User: The target is a transcription-repair-coupling factor C-terminal domain-containing protein from Gammaproteobacteria.

Target sequence: MNLHVQELIPDDYLPDVHMRLILYKRIANADTFDALDDLKAEVIDRFGALPEAARSLFRSTEIRLASEALGIARIDVGPASGRLDFDADTPVHPLTVVGLVQGEADVYRLEDATTLRFSSATLAEPEARFEFVEGLLERLAPPVPAPVPASVAATA

Starting nanobody, numbered sequentially: QVQLVESGGGLVQPGGSLRLSCAASGFAFRIYGMSWVRQAPGEGFEWVSSISFEGRTEDGDSAKGRFTTSRDDAKNTLYLQMSNLQPEDTGVYYCATSFDTRDGWQFQSWGQGTQVTVSS

Predicted structure:
Amino acid sequence: MNLHVQELIPDDYLPDVHMRLILYKRIANADTFDALDDLKAEVIDRFGALPEAARSLFRSTEIRLASEALGIARIDVGPASGRLDFDADTPVHPLTVVGLVQGEADVYRLEDATTLRFSSATLAEPEARFEFVEGLLERLAPPVPAPVPASVAATA
Amino acid sequence: QVQLVESGGGLVQPGGSLRLSCAASGFAFRIYGMSWVRQAPGEGFEWVSSISFEGRTEDGDSAKGRFTTSRDDAKNTLYLQMSNLQPEDTGVYYCATSFDTRDGWQFQSWGQGTQVTVSS
């Protein structure tokens, strides 16, 4: 997964090289949102407010976790265009992908059965790039089944 | 089984405050965008506010400056803190899963709603 943004923890935030390497490993090994959120809170408590590069690293890791939940094997997004590669077992509905391509053909296209490509001028700015990807993942999340009324659940 | 259960509604006087909650279960709440939508008696649905899975909020015109939307992902709960309520804020408030498009916010799965009444 690559968003082509600065994600290296600055020396003036965390001077100890050994501790930075351990932190990178802990972030890479976080496999739940709760574990990542706890780690972020620990880092802020020990070293202070996150600098921009560290915020980007955590945000990219949150995108990785969301993409894994959606069966997305690869994300690569640059300043002009990007791609998502779906796993064979993705929970993303094919009709959702078709809807993107048909409804927003100036932005989205399918390259093949598992590759969604996109381009937009908004990708040039790192913040807008993050927002674009996050919004896309929210849109790709499969529809939640109709909720069961609380009164029915309470009788169980 | 999926549940979205709104609570915290009630009767308040103009200028009053309420905090609404939406308890979510049966789905991976953390990766979904969420919205508050309201319906006044005899009116259509009005978007109140939305919050992304990353915590970024966007407010409708009626909510700006008065309402604050938040989420507690550890508790799978969406909140709406309302202040300086006016009679025009009377209605049923729903939480929904949502996502943004170029045509505006889209709302998918809805709760049953909680009644808010602002009256003297």

All structures and binding effects here are computed, with none measured.

For the first trial, what does S109M do to the nanobody?

Model: It is predicted to bind far worse. The binder's S109, in CDR3, hydrogen-bonds to the backbone of target V144 and rests against V144 and P147. Methionine keeps only the V144 packing, and the binder's N-terminus loses hold of target P147 and V148. A small polar side chain seems to suit this spot. The starting design remains the baseline.

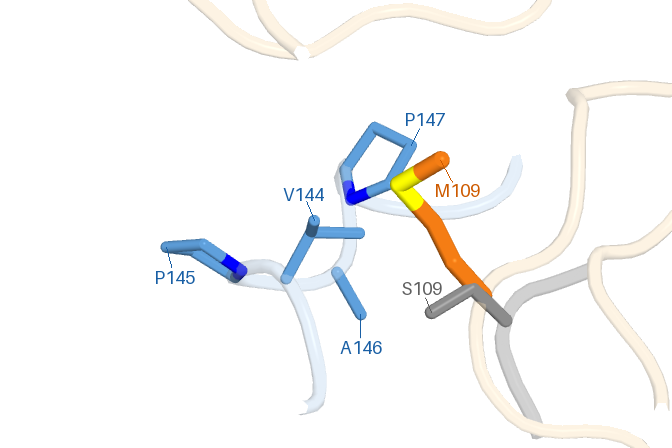
S109M beside target V144 to P147, with the old side chain gray, the new one orange and target residues blue. Each close-up shows one of several predicted models, with close polar atoms joined by dashes; a bond that most other predictions lack is treated as absent in the text.

User: What about Y32E+G33L+R56F?

Model: The combination is predicted to be strongly deleterious, with no reliable binding pose. It removes the CDR1 tyrosine that lies against target A141 and V144, adds bulk beside target E138, and gives up a CDR2 salt bridge to target E131. Any of these could be responsible.

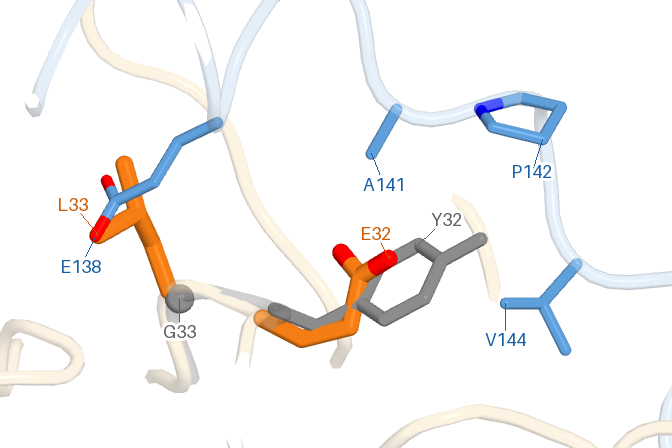
Y32E and G33L overlaid on the earlier pose, near target E138, A141, P142 and V144.

User: How does Y32K+S109A fare?

Model: It is predicted to bind much worse. Lysine hydrogen-bonds to the backbone of target E138 and A141, replacing the tyrosine's packing and its bond to the backbone of target P142. Alanine at 109 makes no lasting contact. The pose shifts and binder V2 leaves target P145 and P147, suggesting a weaker hold on this proline-rich loop.

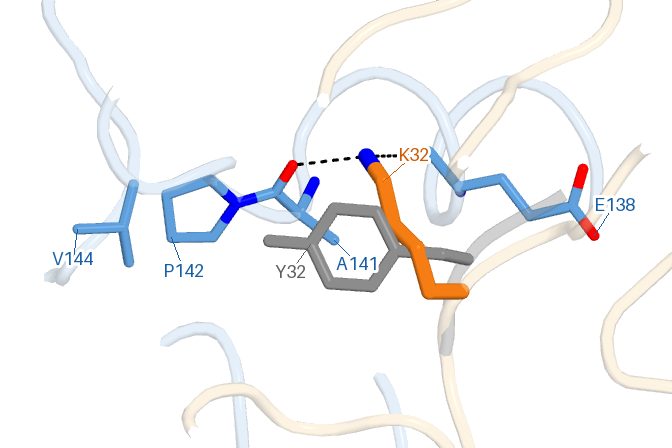
Y32K with target E138, A141, P142 and V144.

User: And I31L+F53H+E54R?

Model: These are predicted to be highly deleterious, and the complex cannot be placed with confidence. In the baseline, I31 of CDR1 fits against target F33, A66, A69 and L70, while F53 of CDR2 lies on target A66, E134 and E138. Disturbing both hydrophobic contacts may outweigh any benefit of reversing the charge at 54.

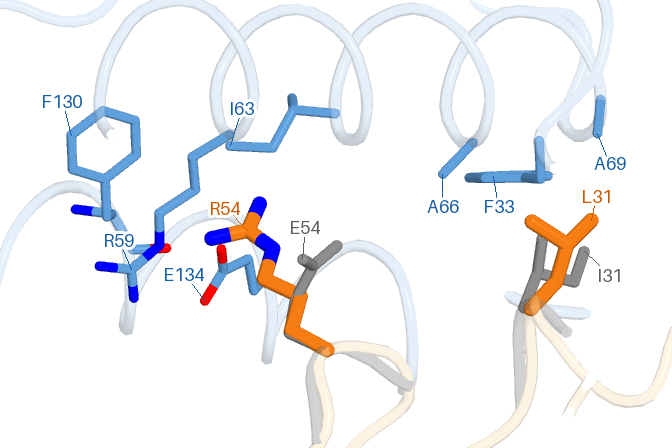
I31L and E54R overlaid on the earlier pose, near target F33, R59, A66, A69 and E134.

User: What happens with R30Q+S52D?

Model: The pair is predicted to bind far worse, with no dependable pose. R30, in CDR1, leans on target F33, and S52, in CDR2, just grazes target E138. Removing a positive charge and adding a negative one plausibly clashes with this acidic surface.

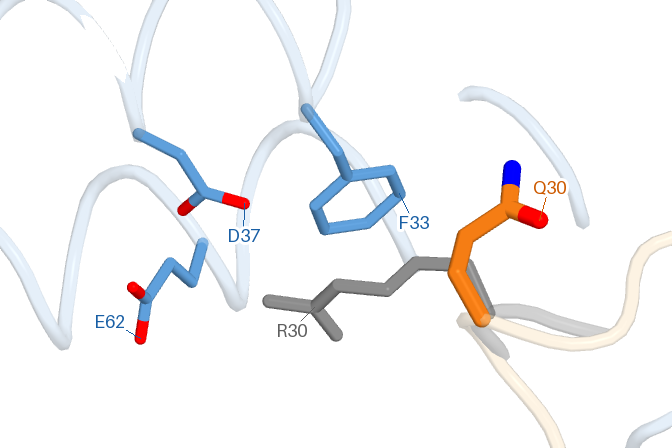
R30Q overlaid on the earlier pose, with target F33, D37 and E62.

User: What does G33N do alone?

Model: It is predicted to be strongly deleterious, leaving no convincing pose. The binder's G33, in CDR1, makes only faint contact with target E138, which does not explain so large an effect. There may be no room for a side chain, or the loop may need glycine's flexibility.

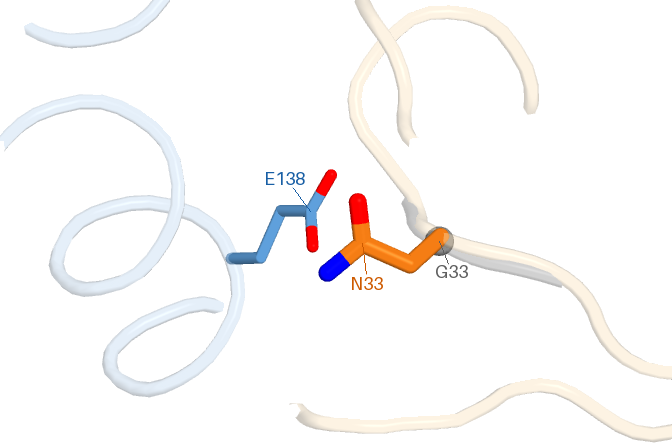
G33N overlaid on the earlier pose beside target E138.

User: How about F27Y+I31W?

Model: This variant is predicted to bind much worse, and its position on the target is unresolved. F27, in CDR1, contacts target V144, and tyrosine adds a hydroxyl to that nonpolar pairing. Tryptophan may be too large for I31's site by target A66 and A69, though the two effects cannot be separated.

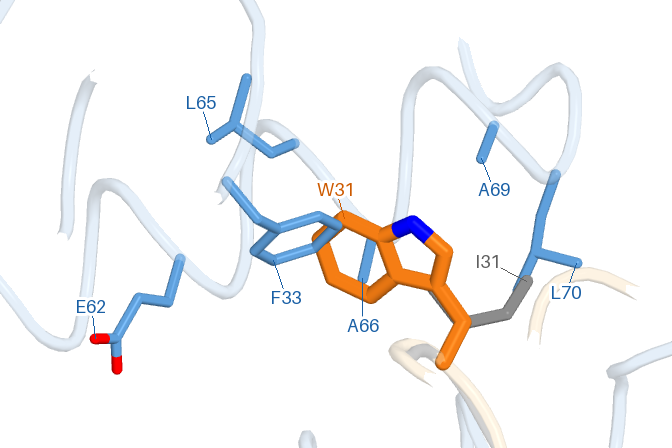
I31W overlaid on the earlier pose, among target F33, A66, A69 and L70.

User: What comes of D100W+T101Q?

Model: It is predicted to bind worse. In CDR3, tryptophan lies against target R139, which the aspartate only brushed, but glutamine loses the threonine's contact with that arginine. The pose moves, and binder V2 loses its backbone bond to target V148. The new packing apparently does not compensate.

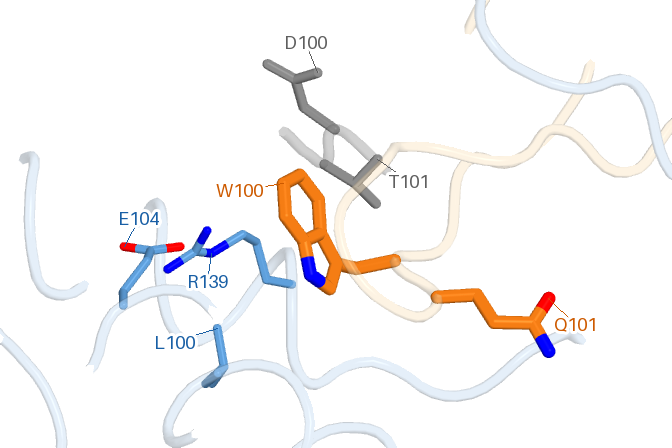
D100W and T101Q with target L100, E104 and R139, the old binder overlaid on the new pose.

User: And E54N?

Model: E54N is predicted to be beneficial. The CDR2 glutamate sits close to target E62 and E134, where like charges repel. Asparagine is uncharged and hydrogen-bonds to E134, while binder R30 gains a salt bridge to target D37. Relief of the repulsion is the likely reason, and this design becomes the baseline.

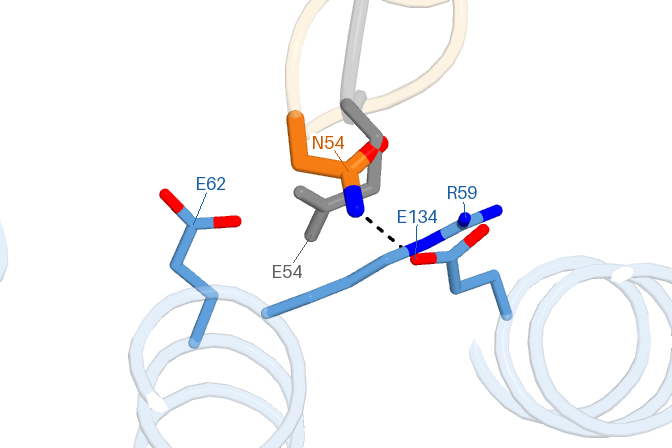
E54N with target R59, E62 and E134.

User: What does R30Y+F99Y+S109L do?

Model: It is predicted to bind far worse. Y30 touches target F33 and A69 but forfeits the D37 salt bridge, and binder I31 loses those same two partners. Y99, in CDR3, keeps the phenylalanine's contacts with target E138 and R139. Leucine at 109 drops the backbone bond to target V144, as methionine does, making it a plausible contributor.

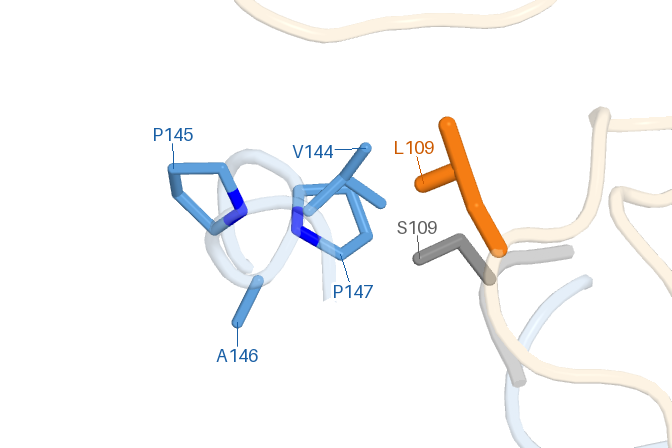
S109L beside target V144 to P147.

User: How does R56Y fare?

Model: It is predicted to be deleterious. The binder's R56 forms a salt bridge with target E131, despite lying near the positive target R59. Tyrosine keeps contact with R59 but loses E131, suggesting that the charge pair is worth the nearby repulsion.

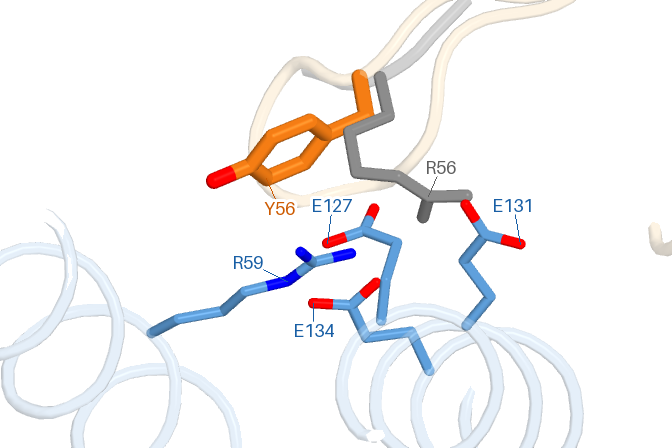
R56Y with target R59, E127, E131 and E134.

User: What about N54V+R56K+W105Y?

Model: Together they are predicted to bind better, and all three enter the baseline. Valine trades the hydrogen bond to target E134 for packing against E62 and E134. Lysine keeps the salt bridge to target E131 and adds one to E127, while binder R30 also pairs with target E62. Position 105, in CDR3, has no stable contact before or after. No mutation can be credited individually.

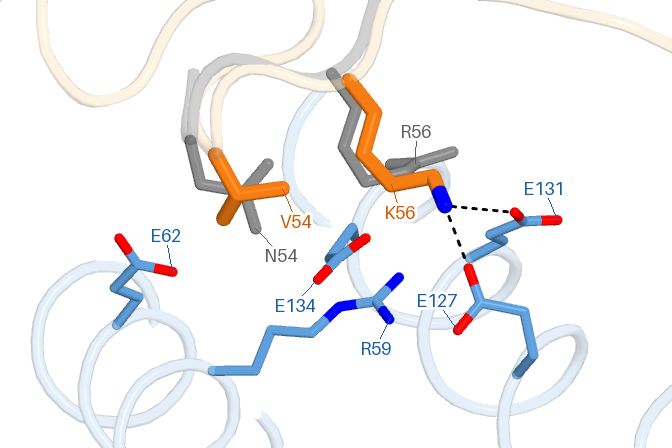
N54V and R56K with target R59, E62, E127, E131 and E134.

User: And I31P+K56R?

Model: The pair is predicted to be strongly deleterious, with no trustworthy pose. Arginine at 56 is tolerated in earlier baselines, so proline is the likelier cause. It removes the isoleucine that meets target F33, A66 and A69, and may distort CDR1.

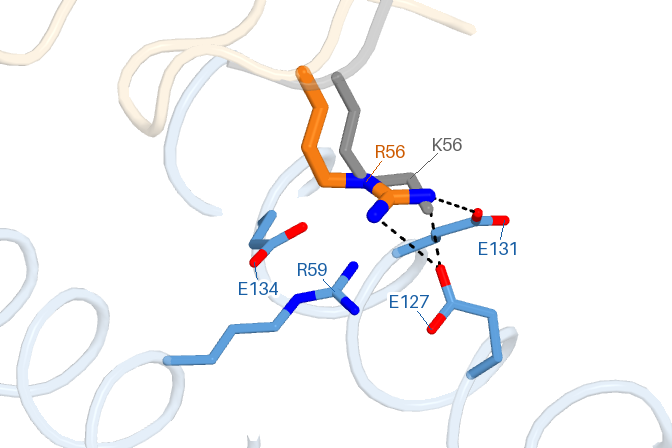
K56R overlaid on the earlier pose, near target R59, E127, E131 and E134.

User: What happens with Y32F+T97G?

Model: It is predicted to bind much worse, and no clear pose emerges. Phenylalanine lacks the hydroxyl that can bond to the backbone of target P142. T97 scarcely reaches target V144, but glycine there could loosen the base of CDR3. Either change might matter.

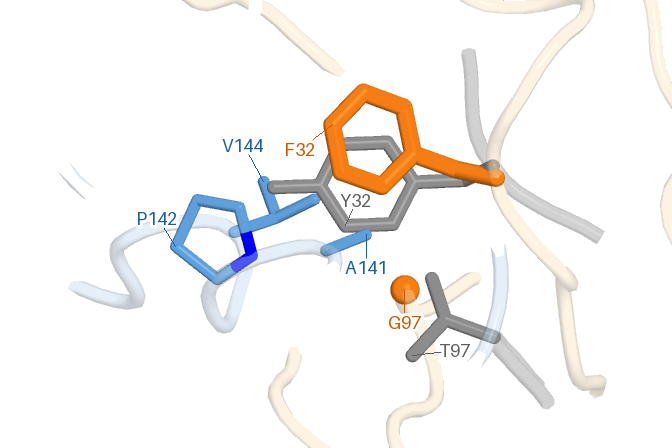
Y32F and T97G overlaid on the earlier pose, with target A141, P142 and V144.

User: How about Y32H+K56D?

Model: This variant is predicted to bind worse. Histidine still rests on target A141 and V144 but loses the bond to P142. Aspartate pairs with target R59, yet faces the like charges of E127, E131 and E134. Binder R102 also loses its salt bridge to target E104. Both mutations probably carry a cost.

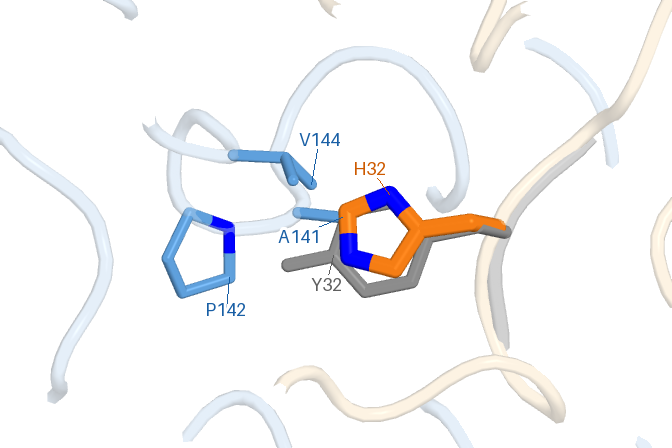
Y32H with target A141, P142 and V144.

User: What does Q106V do?

Model: It is predicted to be neutral. Neither glutamine nor valine at this CDR3 position makes lasting contact with the target, and the baseline is unchanged.

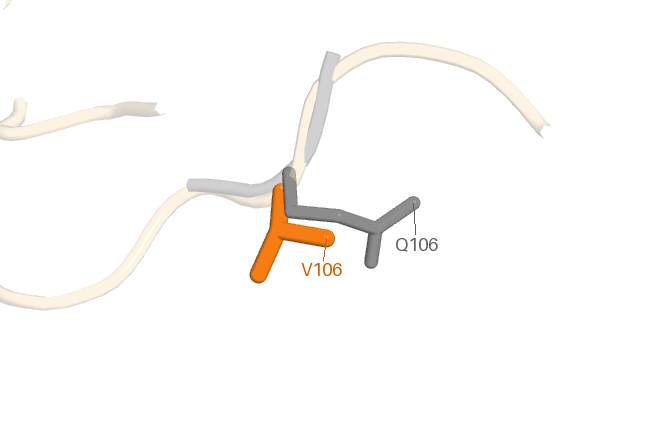
Q106V, with no target residue near enough to be shown.

User: And G33L+F53T+S109E?

Model: These are predicted to be highly deleterious, with no credible pose. Binder G33 again gains bulk, threonine removes the ring lying across target E62, A66, E134 and E138, and glutamate replaces the serine bonded to target V144. Each is a plausible cause.

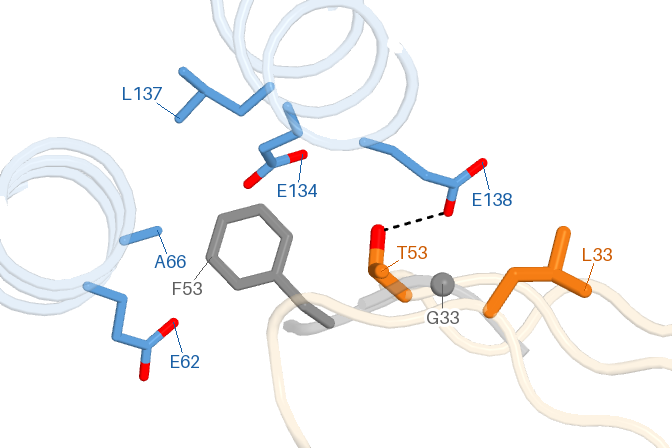
F53T and G33L overlaid on the earlier pose, near target E62, A66, E134 and E138.

User: What about F53W+Q106V?

Model: It is predicted to bind better, and both mutations join the baseline. Tryptophan keeps the phenylalanine's contacts, reaches target F33 and adds a hydrogen bond to the backbone of target E134. Binder R30 loses its salt bridges and V54 loses contact with target E62, but the larger ring appears to outweigh this. Since Q106V alone is predicted to be neutral, F53W probably supplies the gain.

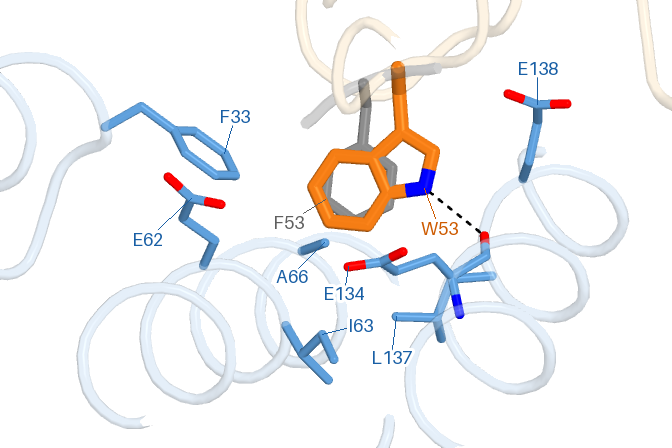
F53W among target F33, E62, A66, E134 and E138.

User: Which design is best overall?

Model: That last one, which carries F53W+E54V+R56K+W105Y+Q106V relative to the start. It is predicted to bind far better than the starting nanobody, with a confidently modelled interface.

Final sequence: QVQLVESGGGLVQPGGSLRLSCAASGFAFRIYGMSWVRQAPGEGFEWVSSISWVGKTEDGDSAKGRFTTSRDDAKNTLYLQMSNLQPEDTGVYYCATSFDTRDGYVFQSWGQGTQVTVSS

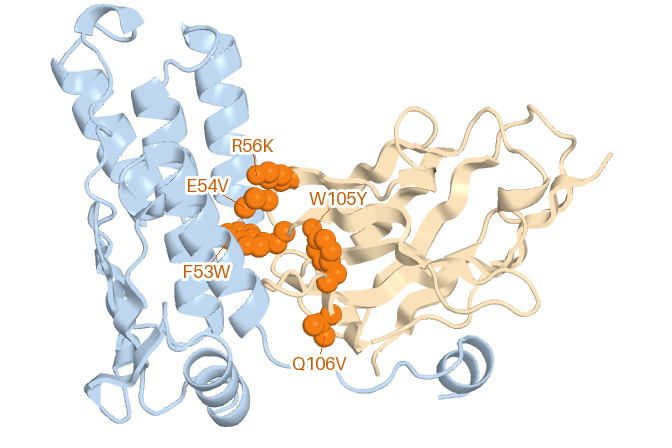
The final complex, with the target pale blue, the binder pale orange and the changed side chains as orange spheres.

User: What does this target want from a binder?

Model: On the target's helices, the predictions favor a large aromatic at binder position 53, with tryptophan best among those tried, and isoleucine at 31 against target F33, A66 and L70. Near the target's glutamates, they favor an uncharged residue at 54 and a positive one at 56 to pair with E131.

Along the target's proline-rich loop, they favor binder Y32 and S109, which combine packing with hydrogen bonds to the target backbone, supported by binder V2, L4 and F27. In CDR3, F99 and T101 cover target R139, and R102 pairs with target E104 and D106, although none of these is tested alone.

The predictions argue against a side chain at binder G33, bulk at 109, acidic residues at 54 or 56, and losing the positive charge at 56. Replacing I31 or Y32 also looks risky, though that evidence comes only from combined mutations.